# Fitting a minibinder to a charged helical surface

The binding site on this bacterial DUF4351 domain-containing protein sets leucines and small residues among lysines, arginine and acidic side chains. A binder has to cover the nonpolar parts of these helices while leaving each nearby charge with a partner or access to water.

Target sequence: MPSLAEKLIKQGEKMGEEKGKIEGKQELLIKSLRRKFNITPKEEKTIRSVTDEVKLDAAAEAVLDAKSKDEVLKLLGQ

Starting 85-residue minibinder: SIRAIIRRISSSDDPETIAEALLELINAIERELPIESEELKEQLRRIRRKLERIRRSGRLRGSALREVFADIFIFLQDYLAAKAQ

All structures here are computed, so every effect on binding is a prediction rather than a measurement. Each variant is compared with its parent, the best design so far, and substitutions are always in the binder.

## p.Arg61Thr and p.Leu80Gln

Arg61 lies in a loop with no consistent target contact, while Leu80 in helix 4 rests against target Leu64. Predicted affinity decreases sharply. The variant has no reliable binding pose, and the effects of the two substitutions cannot be separated.

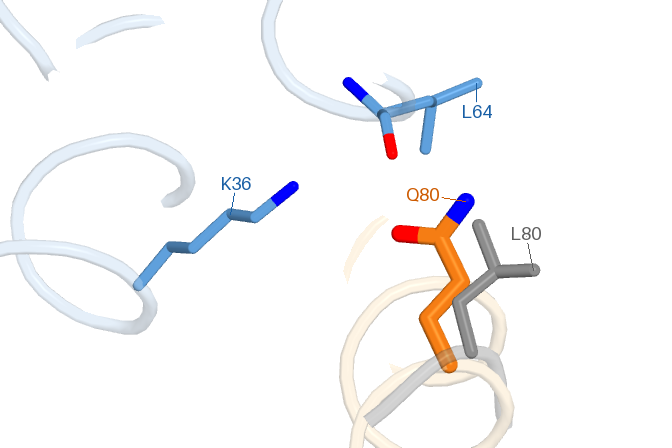
p.Leu80Gln overlaid on the parent's pose, with the old side chain gray, the new one orange, and target Lys36 and Leu64 blue. The close-ups each come from a single predicted structure, whose polar contacts are dashed; a bond that most other predictions lack is treated as absent in the text.

## p.Asp13Gln and p.Ala70Phe

Loop residue Asp13 forms a salt bridge with target Lys21, and Ala70 in helix 4 grazes target Leu28. The modelled interface deteriorates greatly, leaving the binder's placement uncertain. The lost charge pair, crowding by phenylalanine, or both could be responsible.

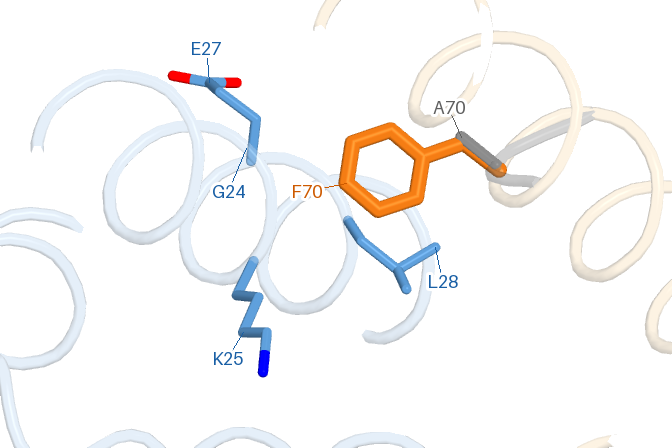
p.Ala70Phe on the parent's pose, near target Gly24, Lys25, Glu27 and Leu28.

## p.Ile6Lys and p.Arg66Lys

Ile6 in helix 1 lightly contacts target Leu64. Arg66 in helix 4 pairs with target Glu17, hydrogen-bonds to the backbone of target Gly20, and lies against target Gly20 and Lys21. This variant is predicted to bind far worse. No dependable complex emerges, so contacts cannot show which lysine matters.

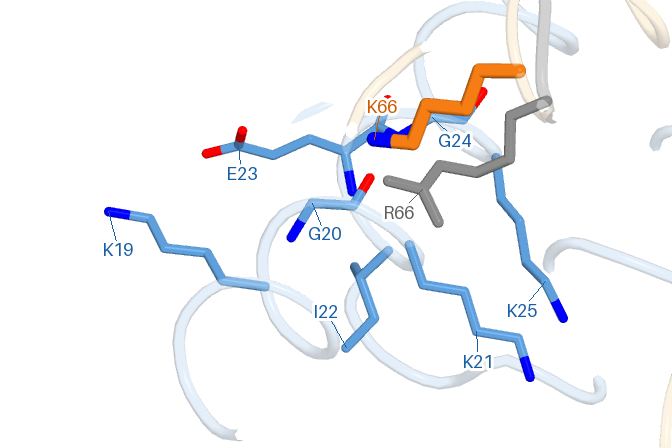
p.Arg66Lys on the parent's pose, beside target Lys19 through Lys25.

## p.Arg66Asp

Here Arg66, the partner of target Glu17, changes alone. The predicted effect is strongly negative, with no settled pose. Aspartate probably reaches too little of the target helix and may be repelled by that glutamate.

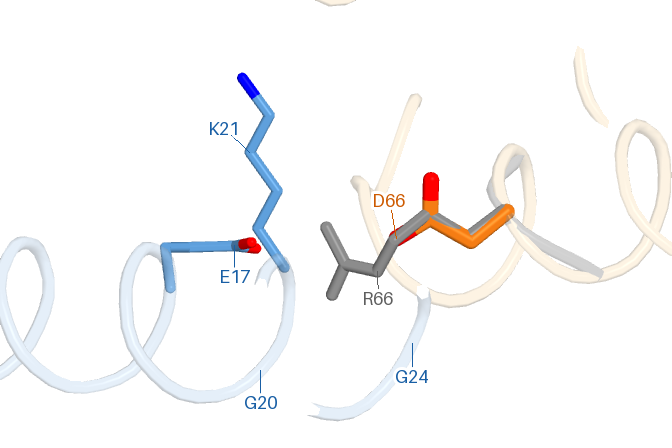
p.Arg66Asp on the parent's pose, with target Glu17, Gly20, Lys21 and Gly24.

## p.Arg66Gln

A neutral amide replaces Arg66 beside target Glu17, Gly20 and Lys21. Predicted affinity decreases steeply, and the binder cannot be placed reliably. Charge repulsion cannot explain this loss; glutamine may give up the salt bridge without supplying enough nonpolar contact in return.

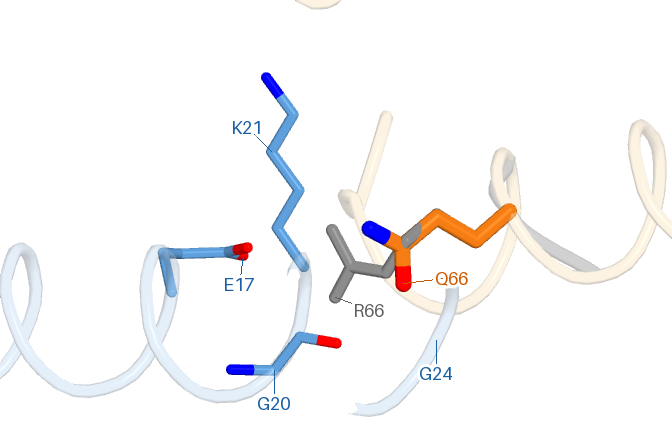
p.Arg66Gln on the parent's pose, with target Glu17, Gly20, Lys21 and Gly24.

## p.Ala70Glu

Ala70, which just brushes target Leu28, becomes larger and acidic. The modelled interface deteriorates severely, and no convincing pose remains. Placing a carboxylate against leucine probably strips away water without offering a polar partner.

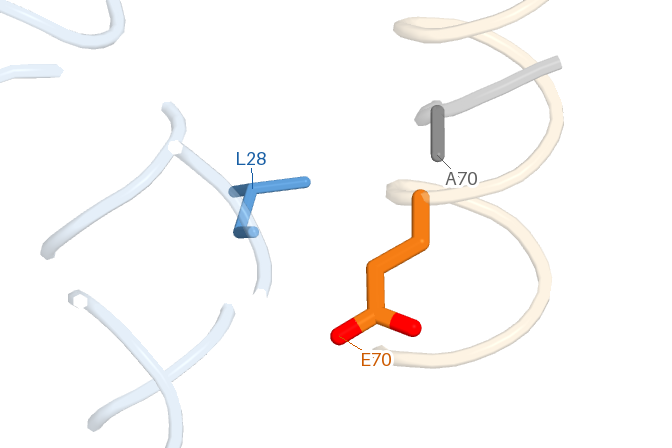
p.Ala70Glu beside target Leu28.

## p.Arg66Met

Methionine replaces Arg66, removing the group that bonds to target Glu17 and Gly20. Predicted affinity increases greatly, and this variant becomes the parent.

Met66 lies along target Lys21, Gly24 and Lys25. Elsewhere, binder Arg3 gains packing against target Glu61, and binder Leu76 against target Leu64. Glycine leaves a hollow on a helix, and lysines have hydrocarbon stems, so this apparently polar stretch may suit a flexible, nonpolar side chain.

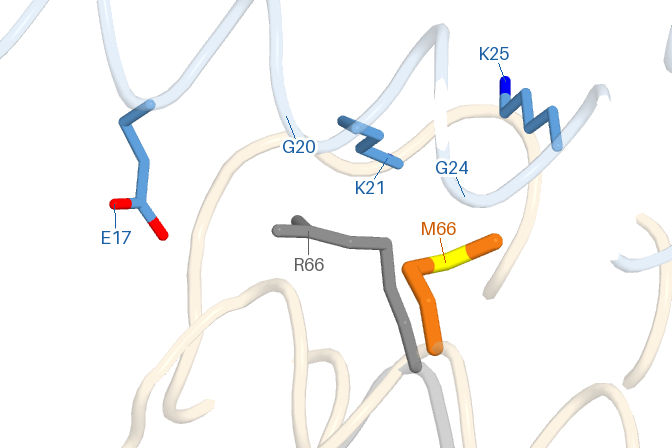
p.Arg66Met with target Glu17, Gly20, Lys21, Gly24 and Lys25.

## p.Arg3Ser

Arg3 in helix 1 forms salt bridges with target Glu61 and Asp65 and leans against target Glu61 and Leu64. With serine, the design is predicted to bind much worse and has no trustworthy pose. The likely reason is that serine lacks both the charge and the reach to engage those acids.

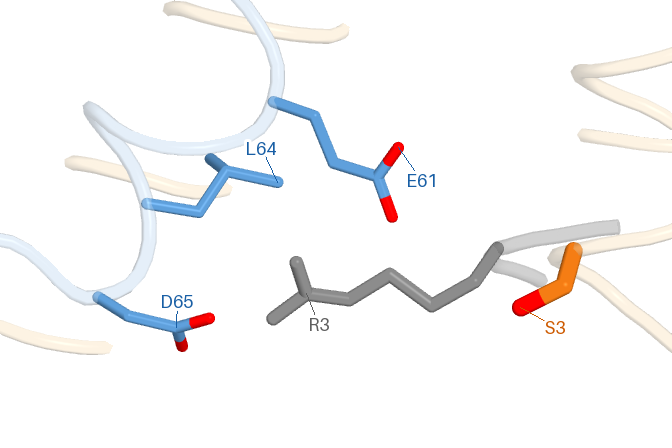
p.Arg3Ser on the parent's pose, facing target Glu61, Leu64 and Asp65.

## p.Asp13Ala

Asp13 pairs with target Lys21 but also sits near the like charge of target Glu53. The predicted effect is negative. Ala13 only skims the lysine, and the packing recently gained by binder Arg3 and Leu76 disappears. The salt bridge appears to outweigh the nearby repulsion.

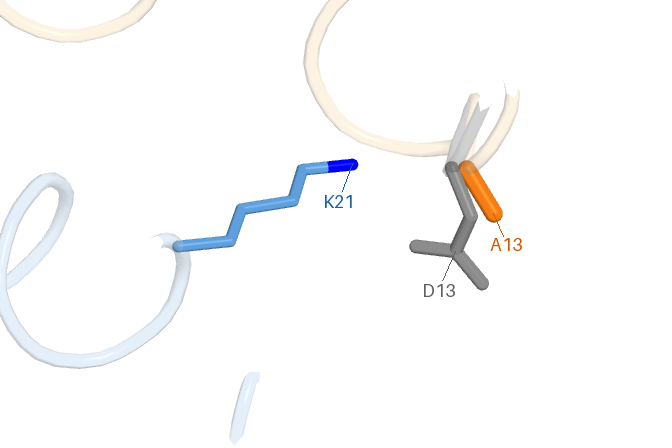
p.Asp13Ala beside target Lys21.

## p.Gln77Trp

Gln77 in helix 4 touches target Ser32 and hydrogen-bonds to its backbone. A large decrease in predicted affinity follows, with no well-defined complex. The rigid indole ring may be too bulky for this space.

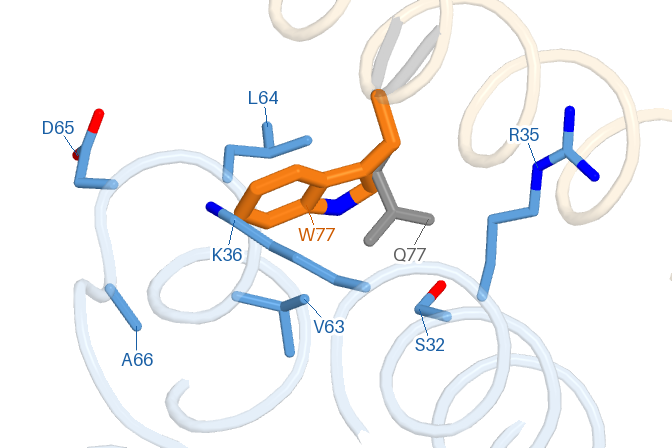
p.Gln77Trp on the parent's pose, among target Ser32, Arg35, Lys36 and Leu64.

## p.Met66Val

Valine replaces the Met66 that spans target Lys21, Gly24 and Lys25. The modelled interface deteriorates badly, and the pose becomes uncertain. Nonpolar character alone seems insufficient, as short, branched valine probably cannot reach the same surface.

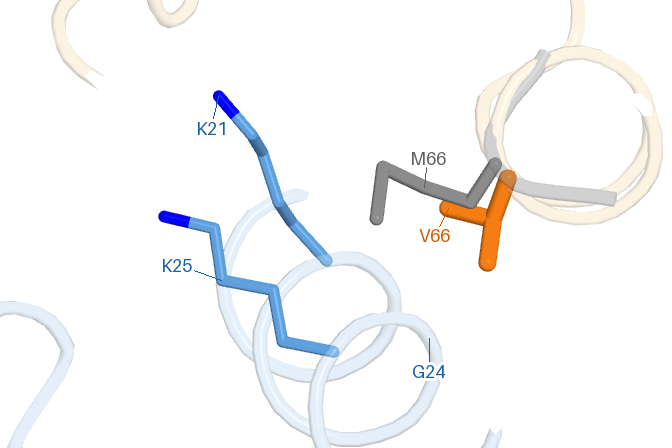
p.Met66Val on the parent's pose, with target Lys21, Gly24 and Lys25.

## p.Phe73His

Phe73 in helix 4 nestles among target Leu28, Ala60 and Leu64. The histidine variant is predicted to bind far worse and lacks a reliable placement. A smaller, more polar ring is probably a poor match for this hydrophobic patch.

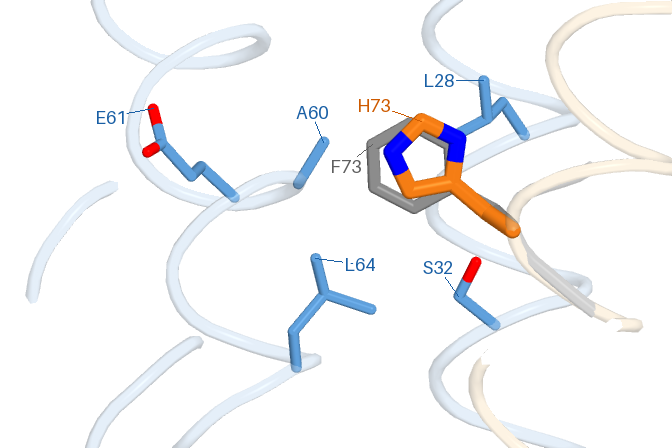
p.Phe73His on the parent's pose, near target Leu28, Ala60 and Leu64.

## p.Arg3Ala and p.Asp13Pro

Arg3 bridges to target Glu61 and Asp65, and Asp13 to target Lys21. The predicted effect is heavily negative, and no credible pose is found. Both substitutions remove charge pairs, and proline may also distort the loop, but their shares of the loss are unknown.

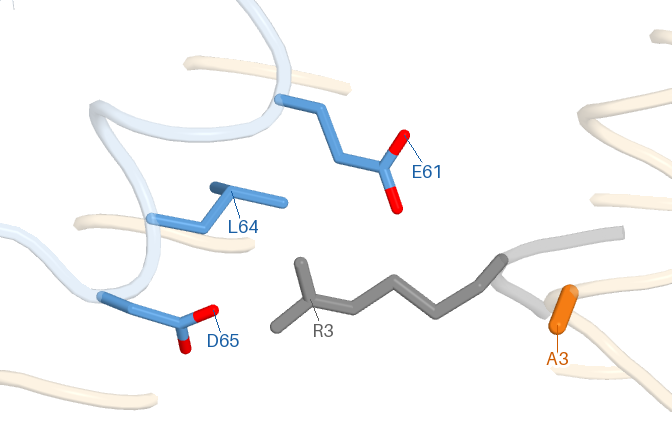
p.Arg3Ala on the parent's pose, with target Glu61, Leu64 and Asp65.

## p.Ser10Leu

Ser10 in helix 1 contacts target Asp57 and makes a backbone hydrogen bond to target Lys25. The modelled interface improves, and Leu10 joins Met66 in the parent.

Leu10 keeps those contacts, reaches target Ala60 and adds a backbone hydrogen bond to target Lys21. Binder Phe73 also meets target Val63, although binder Arg3 loses its salt bridge to target Glu61 and its packing there and at target Leu64. Backbone bonds do not need serine's hydroxyl, so leucine plausibly adds nonpolar coverage at an acceptable cost.

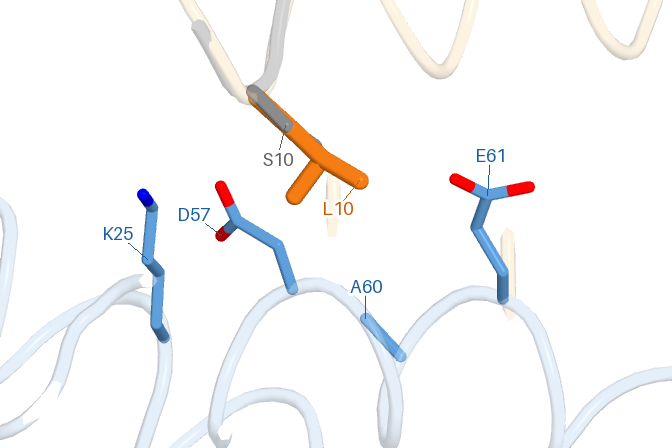
p.Ser10Leu with target Lys25, Asp57, Ala60 and Glu61.

## p.Phe69Met and p.Ile74Trp

In helix 4, Phe69 rests on target Leu28, and Ile74 on target Lys31 and Arg35. Predicted affinity decreases. Both new residues keep these partners, while binder Ser63 gains contact with target Gly20 and binder Gln77 with target Arg35. The contacts do not explain the decline.

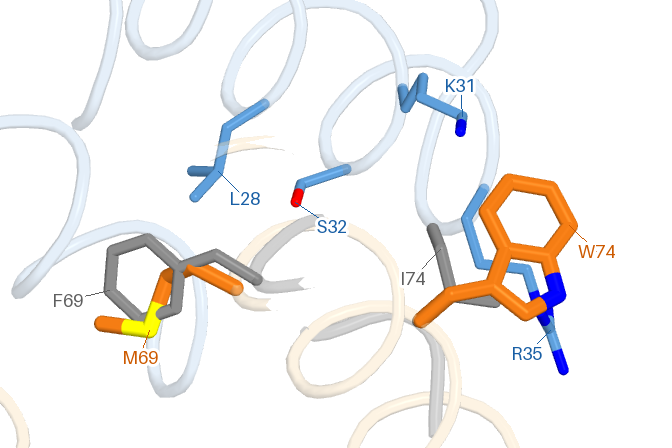
p.Phe69Met and p.Ile74Trp with target Leu28, Lys31, Ser32 and Arg35.

## p.Gln77Leu and p.Leu80Gln

Gln77 hydrogen-bonds to the backbone of target Ser32, while Leu80 now makes only glancing contact with target Leu64. The variant is predicted to bind better, and both substitutions are carried forward.

Leu77 fits against target Ser32, Lys36 and Leu64, and Gln80 hydrogen-bonds to the backbone of target Leu64. Binder Arg3 recovers its salt bridge with target Glu61 and its packing against target Leu64. Exchanging the polar and nonpolar positions may suit both, though neither is tested alone. Gln80 also appeared alongside Thr61 in a much poorer variant, which shows why a paired result cannot settle the value of one substitution.

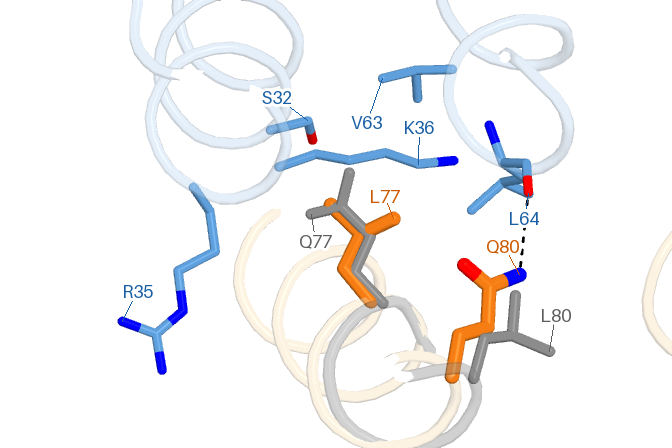
p.Gln77Leu and p.Leu80Gln with target Ser32, Lys36 and Leu64.

## p.Ile74Phe

An aromatic ring replaces Ile74, which lies against target Lys31 and Arg35. Predicted affinity decreases sharply, so the parent is retained.

Phe74 keeps only the lysine contact. Binder Leu77 gains target Val63, but binder Leu10 and Met66 lose target Ala60 and Gly24, respectively, and binder Ile9 loses a backbone hydrogen bond to target Lys21. These distant changes suggest that the ring shifts how the whole binder sits.

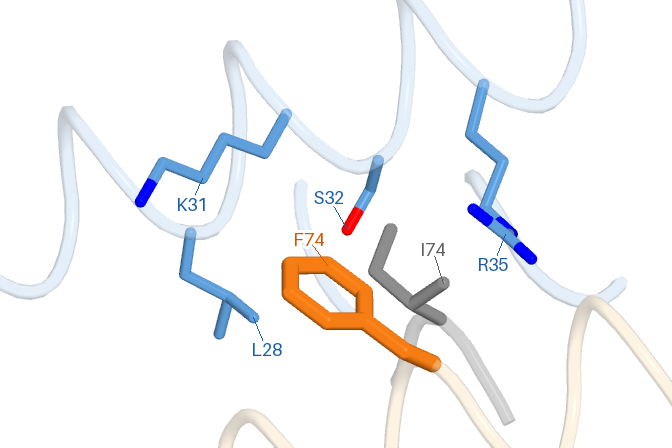
p.Ile74Phe with target Leu28, Lys31, Ser32 and Arg35.

## The design with p.Ser10Leu, p.Arg66Met, p.Gln77Leu and p.Leu80Gln

The best design of the series carries these four substitutions. It is predicted to bind far better than the start, and its interface is modelled with confidence.

Final sequence: SIRAIIRRILSSDDPETIAEALLELINAIERELPIESEELKEQLRRIRRKLERIRRSGRLRGSALMEVFADIFIFLLDYQAAKAQ

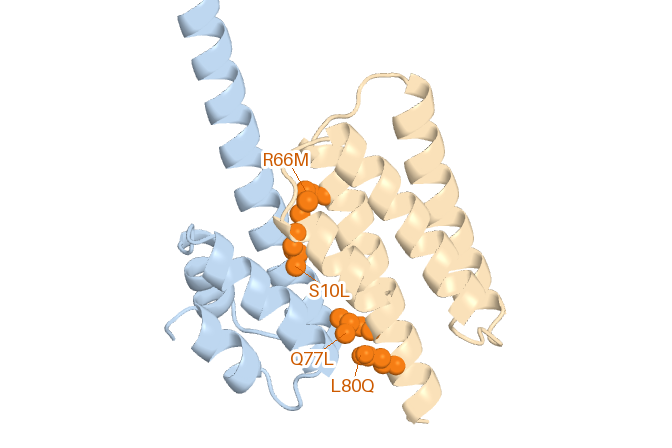
The final complex, with the target pale blue, the binder pale orange, and side chains that differ from the start as orange spheres.

## What this target wants from a binder

The predictions favor a nonpolar center, with binder Phe73 covering target Leu28, Ala60, Val63 and Leu64. Around it, they favor flexible methionine at binder position 66 over target Gly24, leucine at 10 beside target Ala60, and leucine at 77 together with a hydrogen-bonding glutamine at 80.

At the edges, the models prefer complementary charges: binder Arg3 for target Glu61 and Asp65, and binder Asp13 for target Lys21. Binder Arg7 and Asp78 also pair with target Glu61 and Arg35, respectively, though no variant tests them.

The predictions argue against short or amide side chains at binder position 66, glutamate at 70, histidine at 73, tryptophan at 77, and removing the charge at 3 or 13. Aromatic rings at 74 also look less suitable than isoleucine, although only phenylalanine is tested alone. Overall, the models favor added nonpolar surface where its length and shape fit the site.